The starting design was a nanobody set against the C-terminal part of the regulatory protein RecX from a Saprospiraceae bacterium.

Target sequence: MNKIYSSKEITLQKLQHYCAYQDRSQKQVEKKLYELKCGREIAGEITLELIKSGYLNEERFARSFVRGKFRINHWGKKKIIHELEVHGITGKLVQIALQEISDEEYENEAFKQIISLAQNSKEIDFAAKQKIFRSLYQKGFESELINSLMDQYFIKKW

Starting nanobody: QVQLVESGGGLVQAGGSLRLSCAASGRTSGIRAYGWFRQAPGKERESVAAISGAPAVTHYADSVKGRFTISRDNSKNTVYLQMNSLKPEDTAVYYCAALEGLKKLSEGSFEYWGQGTQVTVSS

A model of the two together, with the target as the first chain:
């Protein structure tokens, strides 16, 4: 006998492929199910099955997101947290995901960006320092961190 | 806590060279900077060189620029001061110091100090 797939099984297979392509948040899965015109009850069943089978794991998504945005895009934590919230990830899960970045790695990345921006300037005056600060701030680094690292880098006399 | 032990001091003729070493031990993971300071007889202690961060950034007093080089070997938790073209004015006790955390890079921010090593440069 040839196997016949139900509408739910066909939709589940589509979502399995969607999740296998890259890690997805639950919000992304729910949006995809809505786009496929899946009813609320069946969408809930499919989402639960994806979680049970490990296709959908919000902690894995959040950790991978943090690693990528920090290591590849060189974002600070404020920007990473904001973008996780756009994906519906908040609270304790954000804090767990941020553990992918050690304090040392984070400080070193911000310091590296300060060095790079300072080396591109011919004259280091107050305006040049403000421009460096704004650049890191826009990348999502915390103002206290930026100020502390700039105070370690820019000294008048040693 | 962090312990610092200097070595490599001694007597040298003007124009000569010495390399100072500073071995760090204890809980060094929070150290963001190391510095060399010196104090000549009858004078206030002054900064000589500092190395901070990763990637490393170095700073030098104007009086030693081009003659002294600070470096570190993280695998050995050791900081070095290569002193070339030594002058009688470089005669002093040289101190290694360490700075923990994100403090301003000034003498007052260095929390851990070695006991010092004597460098004497004769004419």
């Amino acid at each position: 006998m040839n196997k016949i797939y139900s509408s739910k099984e066909i939709t589940l297979q589509k979502l399995q492929h969607y999740c296998a392509y890259q890690d997805r948040s639950q919000k992304q899965v729910e949006k995809k199910l809505y786009e496929l015109k899946c009813g609320r009850e069946i969408a809930g069943e499919i989402t639960l099955e994806l979680i049970k089978s490990g296709y959908l794991n919000e902690e894995r998504f959040a950790r991978s997101f943090v690693r990528g945005k920090f290591r590849i895009n060189h974002w600070g934590k404020k920007k990473i947290i904001h973008e996780l919230e756009v994906h519906g990830i908040t609270g304790k899960l954000v804090q767990i995901a941020l553990q992918e970045i050690s304090d040392e790695e984070y400080e070193n990345e911000a310091f590296k960006q300060i060095i790079s921006l300072a080396q591109n300037s011919k004259e280091i005056d107050f305006a040049a320092k403000q421009k460096i600060f704004r650049s890191l701030y826009q990348k999502g680094f915390e103002s206290e961190l930026i100020n502390s690292l700039m105070d370690q880098y820019f000294i008048k006399k040693w | 806590q962090v312990q610092l032990v200097e070595s490599g001091g001694g007597l040298v003729q003007a124009g000569g060279s010495l390399r100072l070493s500073c071995a760090a031990s204890g809980r060094t993971s929070g150290i963001r900077a190391y510095g060399w300071f010196r104090q000549a007889p009858g004078k206030e202690r002054e900064s000589v060189a500092a190395i901070s961060g990763a990637p490393a950034v170095t700073h030098y007093a104007d009086s030693v620029k081009g003659r002294f080089t600070i470096s570190r070997d993280n695998s050995k938790n050791t900081v070095y001061l290569q002193m070339n073209s030594l002058k009688p004015e470089d005669t002093a006790v040289y101190y290694c110091a360490a700075l923990e955390g994100l403090k301003k890079l000034s003498e007052g921010s260095f929390e851990y100090w070695g006991q010092g090593t004597q460098v004497t440069v004769s004419s």

Residues are numbered sequentially along each chain, not by an antibody scheme. All structures here are computed, and so is every verdict on whether an edit strengthened, weakened or preserved binding.

The nanobody covered a helical surface and the target's tail. Its CDR2 lay against the target's Phe111, Lys112, Ile115 and Tyr153, while CDR1 and CDR3 converged on the target's Gln152. The last residue of the tail, Trp158, nestled among the binder's Phe37, Ser47, Ala50, His59, Leu105 and Phe110, with hydrogen bonds from Ser47 and the Ala49 backbone. Each variant was compared with the baseline, the best design up to that point.

## Positions 32 and 110

Changing the binder's Arg32 to Tyr and Phe110 to Ile scored far below the baseline. In CDR1, Arg32 had formed a salt bridge with the target's Glu107 and a hydrogen bond to Gln152; in CDR3, Phe110 had rested against Trp158. Tyrosine has no positive charge and isoleucine no ring, so either loss could have mattered. The variant had no reliable pose from which to read new contacts.

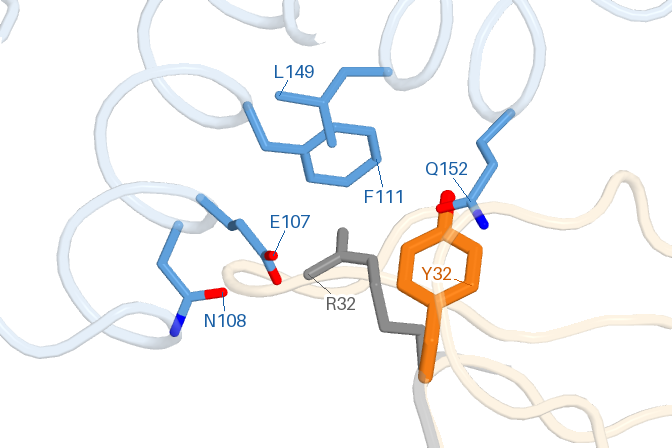
Arg32 to Tyr, overlaid on the baseline pose near the target's Glu107 and Gln152, with the old side chain gray, the new one orange and target residues blue. The close-ups each come from a single predicted structure, whose polar contacts are dashed; some don't hold up in repeat predictions, and the text doesn't count them.

## Positions 103 and 105

With Lys103 to Trp and Leu105 to Pro, both in CDR3, the modelled interface deteriorated sharply and the binder's placement became uncertain. Lys103 had hydrogen-bonded to the target's Gln152 through its backbone, and Leu105 had leaned on Ile155 and Trp158. Proline shortens that reach and restricts the backbone, while tryptophan adds bulk, so the loop may have lost its shape.

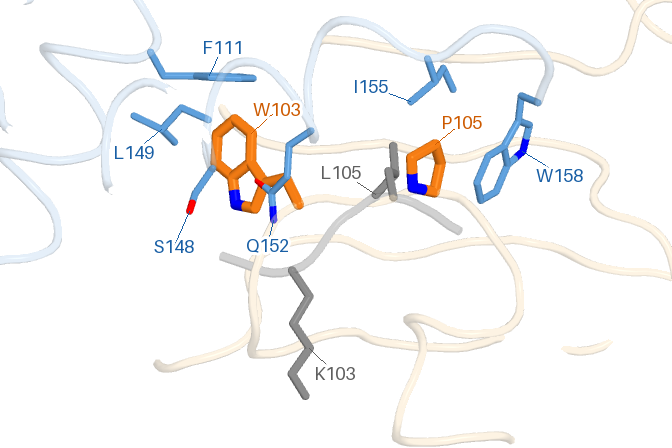
Lys103 to Trp and Leu105 to Pro, superimposed on the baseline pose beside the target's Gln152, Ile155 and Trp158.

## Positions 54 and 99

Ala54 to Thr in CDR2, paired with Leu99 to Thr in CDR3, made the nanobody much less likely to bind, by the model. No dependable pose emerged. Ala54 had only grazed the target's Asn108 and Phe111, and Leu99 had just brushed Gln152, so the contacts do not explain a drop this large.

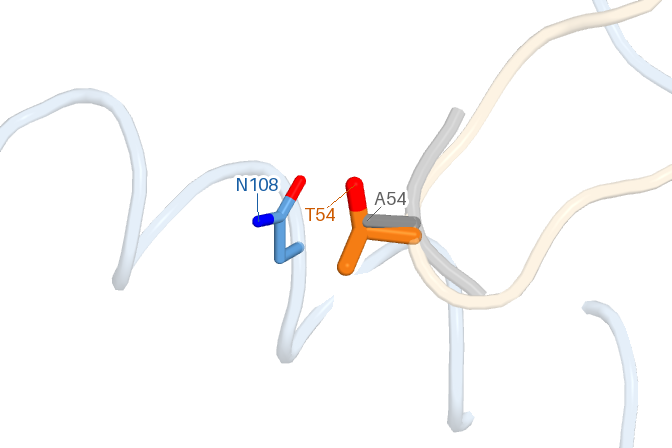
Ala54 to Thr, overlaid on the baseline pose next to the target's Asn108.

## Positions 54 and 105

The variant combining Ala54 to Gly and Leu105 to Pro scored far below the baseline, without a settled pose. Glycine gave up little direct contact but may have loosened CDR2. Proline again replaced a leucine that had covered the target's Ile155 and Trp158, making it the natural suspect, although it was never tried alone.

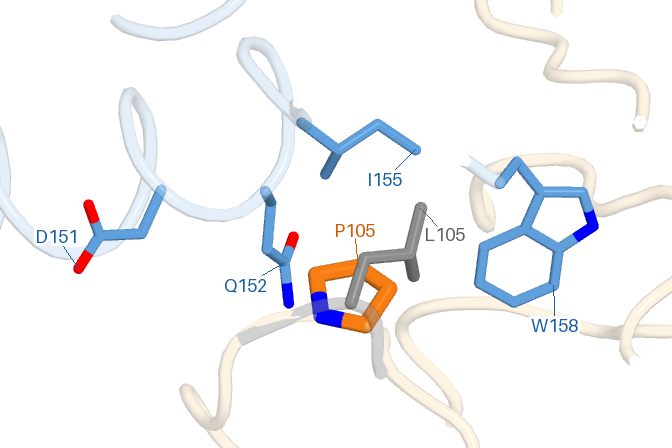
Leu105 to Pro, placed on the baseline pose near the target's Gln152, Ile155 and Trp158.

## Positions 57 and 104

Val57 to Thr and Lys104 to Asp were together predicted to destabilize the complex severely, leaving no trustworthy pose. Val57 in CDR2 had sat on a hydrophobic patch formed by the target's Phe111, Ile115 and Tyr153. Threonine is similar in shape, but its hydroxyl would be costly to bury there. Lys104 in CDR3 had no consistent partner, though reversing its charge could have acted at a distance.

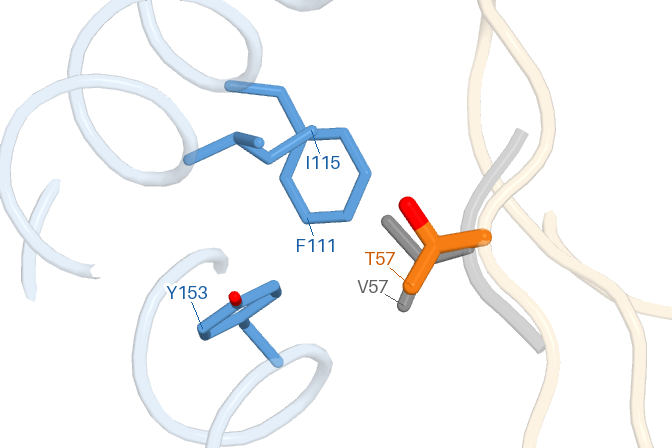
Val57 to Thr, overlaid on the baseline pose against the target's Phe111, Ile115 and Tyr153.

## Positions 57 and 59

After Val57 to Trp and His59 to Val in CDR2, the modelled interface deteriorated badly and could not be positioned with confidence. Tryptophan may have been too large for the spot valine had filled on the target's Phe111, Ile115 and Tyr153. At the same time, the short valine at 59 could offer less surface than the histidine ring had presented to Ile155 and Trp158.

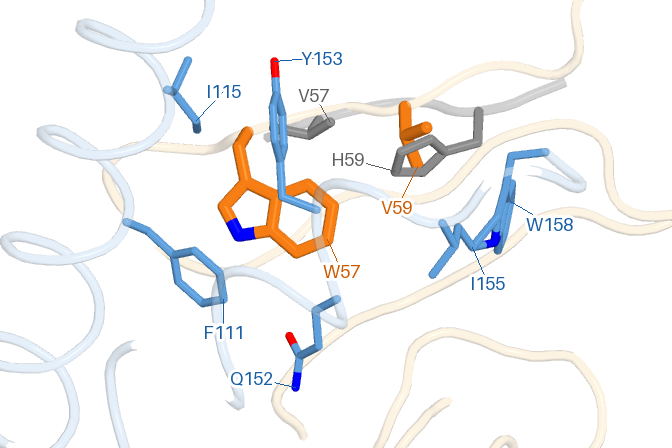
Val57 to Trp and His59 to Val among the target's Phe111, Ile115, Tyr153, Ile155 and Trp158.

## Positions 101 and 110

Gly101 to Pro with Phe110 to Tyr, both in CDR3, scored far below the baseline and yielded no convincing pose. The Gly101 backbone had hydrogen-bonded to the target's Gln152. Proline lacks an amide hydrogen and cannot adopt many of glycine's conformations, so it may have disrupted that geometry. Tyrosine kept the ring that had met Trp158 but added a hydroxyl needing room and a partner.

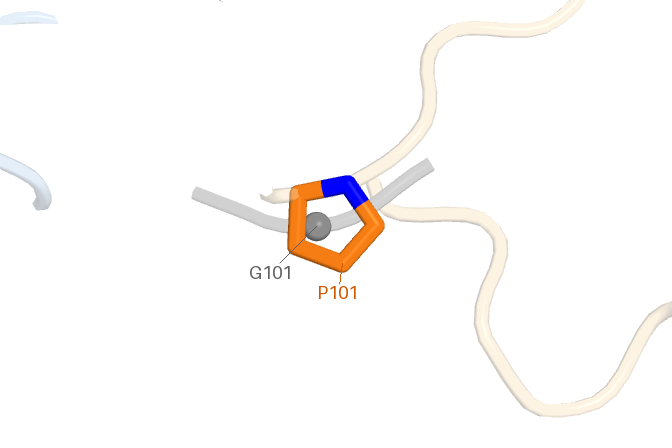
Gly101 to Pro, overlaid on the baseline pose, with no target residue near enough to be drawn.

## Positions 101 and 102

A nanobody carrying Gly101 to Ser and Leu102 to Gln was much less likely to bind, by the model, and its orientation was unresolved. Leu102 had lain across the target's Glu107, Ser148 and Leu149, where a polar amide would probably pack less well. Even serine's small side chain might also have disturbed the backbone bond from position 101 to Gln152.

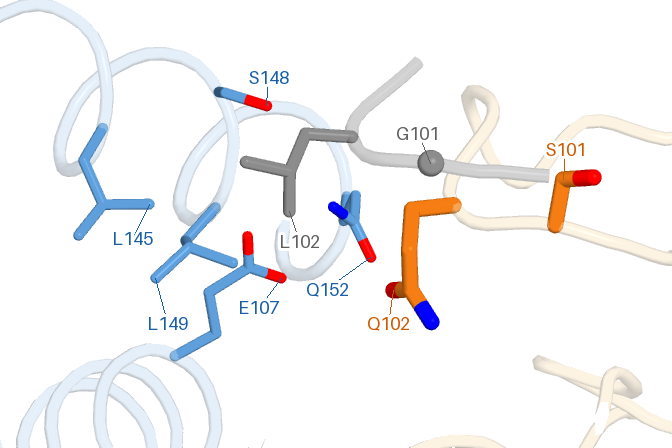
Gly101 to Ser and Leu102 to Gln near the target's Glu107, Ser148, Leu149 and Gln152.

## Positions 55 and 101

Pro55 to Glu and Gly101 to Gln were predicted to destabilize the complex greatly. Pro55 in CDR2 had pressed against the target's Lys112 and Ile115. Glutamate could in principle pair with that lysine, but no reliable pose showed it doing so. It also removed a rigid, nonpolar ring, while glutamine displaced the glycine that had bonded to Gln152.

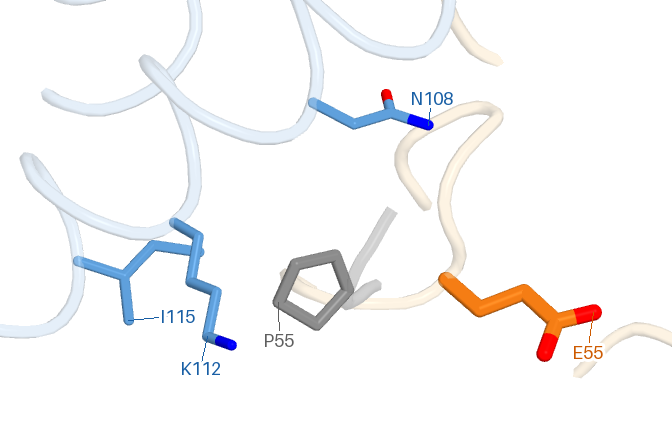
Pro55 to Glu, superimposed on the baseline pose beside the target's Asn108, Lys112 and Ile115.

## Positions 105 and 110

The modelled interface deteriorated steeply with Leu105 to Asn and Phe110 to Tyr, and the pose became uncertain. Both original side chains had touched the target's Trp158, and the leucine had reached Ile155 too. Both replacements brought polar groups into this largely nonpolar cluster, plausibly making it harder to bury.

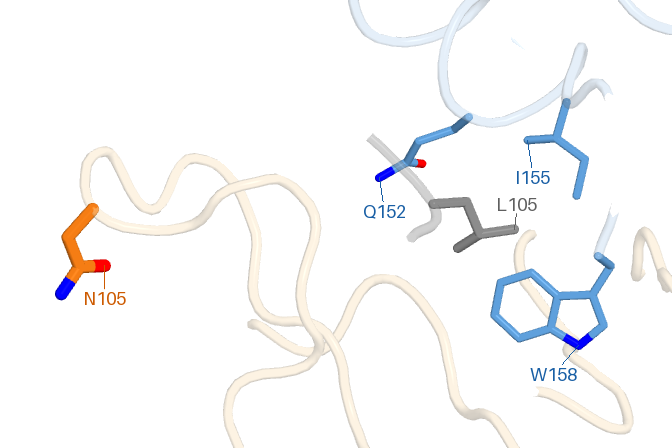
Leu105 to Asn, overlaid on the baseline pose near the target's Gln152, Ile155 and Trp158.

## Positions 105 and 110 again

Leu105 to Val together with Phe110 to Gly scored far below the baseline. Here the edits took away volume, as valine is shorter than leucine and glycine has no side chain. That would be expected to open one wall of the pocket around the target's Trp158, though there was no dependable pose to confirm it.

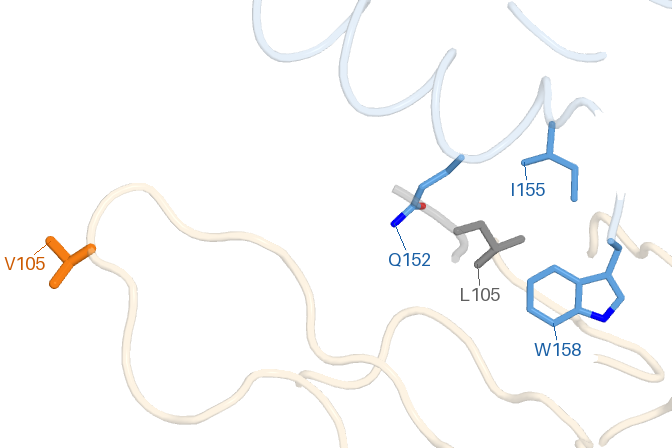
Leu105 to Val, placed on the baseline pose beside the target's Gln152, Ile155 and Trp158.

## Positions 102 and 105

Changing Leu102 to His and Leu105 to Ile left the nanobody far less likely to bind, by the model, with no clear placement. Histidine put a polar ring where leucine had met the target's Glu107, Ser148 and Leu149. Isoleucine preserved leucine's size and hydrophobicity, but it branches nearer the backbone and may have fitted Ile155 and Trp158 differently.

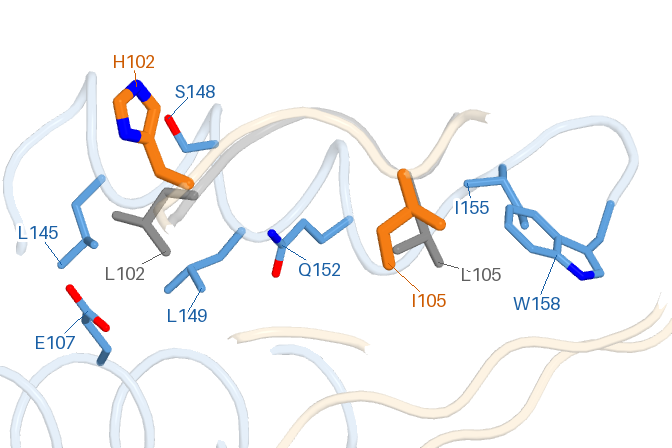
Leu102 to His and Leu105 to Ile, overlaid on the baseline pose near the target's Glu107, Leu149, Ile155 and Trp158.

## Positions 52 and 54

With Ser52 to Leu and Ala54 to Leu in CDR2, the modelled interface improved. Ser52 had scarcely reached the target's Phe111 and Gln152, whereas leucine packed against both, apparently filling spare room with nonpolar surface. Leu54, like the alanine before it, only grazed Asn108 and Phe111. The contacts point toward position 52, but the edits were not tested separately. Both were carried into the new baseline.

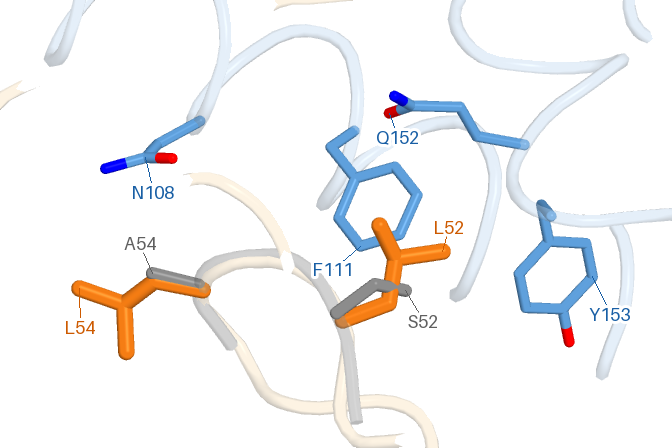
Ser52 to Leu and Ala54 to Leu beside the target's Asn108, Phe111, Gln152 and Tyr153.

## Positions 54 and 101

Leu54 to Glu and Gly101 to Arg scored far below this new baseline, and no reliable pose was found. Leu54 had made little contact, though glutamate brought negative charge toward an already acidic stretch of the target. Arginine might have suited that stretch, but it replaced the glycine whose backbone bonded to Gln152. Every replacement of Gly101 accompanied a large drop, suggesting that the loop had little tolerance for a side chain there.

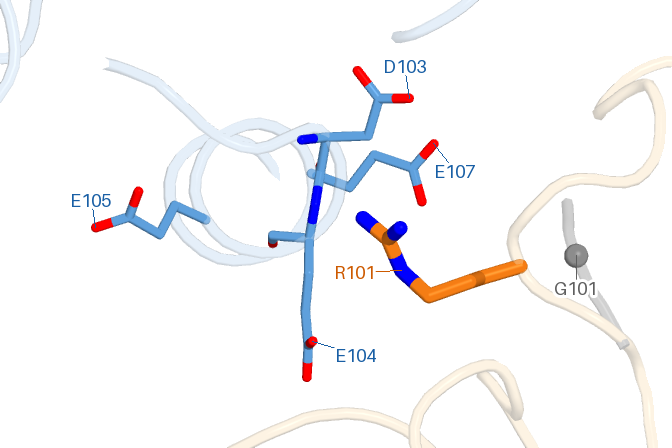
Gly101 to Arg near the target's Asp103, Glu104, Glu105 and Glu107.

## Positions 54 and 105 again

Leu54 to Gln and Leu105 to Met were predicted to stabilize the complex. Gln54 settled against the target's Asn108, which leucine had only brushed, and its neutral amide plausibly suited that polar neighbor. Met105 retained the contacts with Ile155 and Trp158 and also reached Gln152. Long, unbranched and largely nonpolar, methionine could probably follow this surface better than proline, asparagine, valine or isoleucine. The gain belonged to the pair, and both edits joined Leu52 in the baseline.

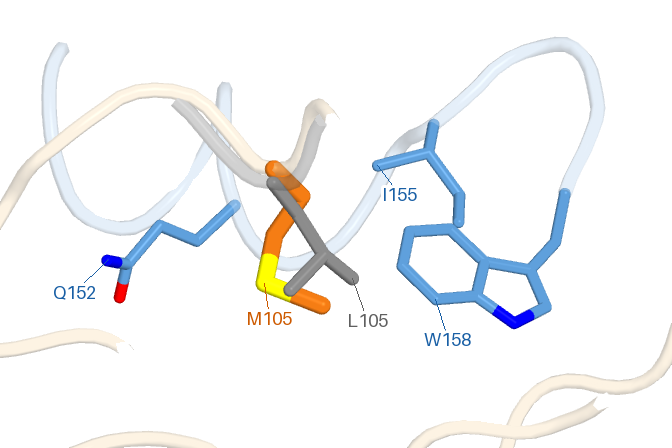
Leu105 to Met against the target's Gln152, Ile155 and Trp158.

## Positions 57 and 59 again

The variant with Val57 to Leu and His59 to Tyr scored below the baseline, which therefore stayed as it was. Leu57 still lay on the target's Phe111, Ile115 and Tyr153. Tyr59 kept the contacts with Ile155 and Trp158 and added a hydrogen bond to the Tyr153 backbone. These contacts do not account for the decline, although two larger side chains may have crowded the interface.

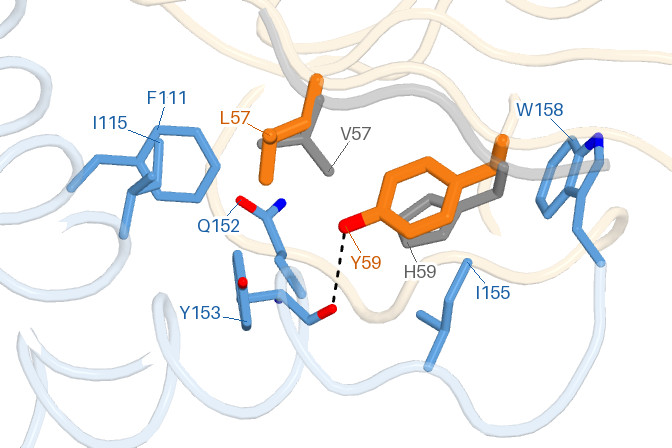
Val57 to Leu and His59 to Tyr among the target's Phe111, Ile115, Tyr153, Ile155 and Trp158.

## The resulting design

The best design differed from the start by Ser52 to Leu, Ala54 to Gln and Leu105 to Met. It scored far above the starting nanobody, with a confidently predicted interface. The original contacts largely persisted, although Arg32 now showed its hydrogen bond to the target's Gln152 without the salt bridge to Glu107.

Final nanobody: QVQLVESGGGLVQAGGSLRLSCAASGRTSGIRAYGWFRQAPGKERESVAAILGQPAVTHYADSVKGRFTISRDNSKNTVYLQMNSLKPEDTAVYYCAALEGLKKMSEGSFEYWGQGTQVTVSS

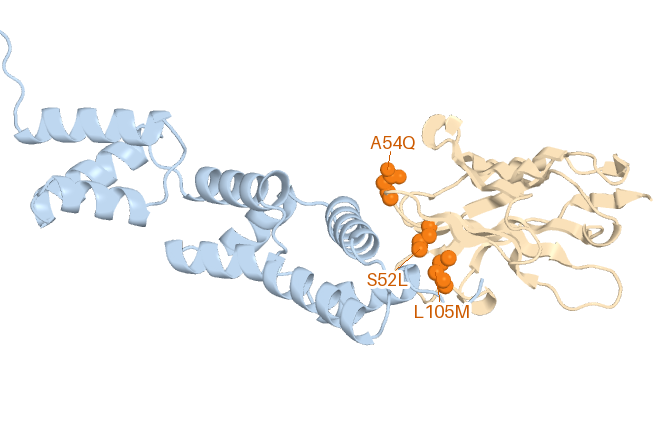
The whole final complex, with the target pale blue, the binder pale orange and side chains that differ from the start as orange spheres.

## What the target wants

The predictions favored enclosing the target's Trp158 with the binder's Phe37, Ser47, Ala50, His59 and Phe110, along with a long nonpolar side chain at 105, methionine in the best design. Around the target's Gln152, they favored keeping Arg32 and the backbone hydrogen bonds from Gly101 and Lys103, with Leu102 lying on the neighboring helical surface. Over Phe111 and Ile115, the preferred set was a compact Val57, a rigid Pro55 and a space-filling Leu52, with a neutral, polar Gln54 beside the target's Asn108.

The models argued against any of the side chains tried at 101, polar replacements at 57 or 102, larger residues at 57, and losing or hydroxylating the Phe110 ring. Proline, asparagine and beta-branched residues at 105 also appeared only in poorer variants. Since edits always came in pairs, these preferences remain inferences. Overall, the predicted gains came from extending loose contacts while preserving the existing hydrophobic packing and backbone hydrogen bonds.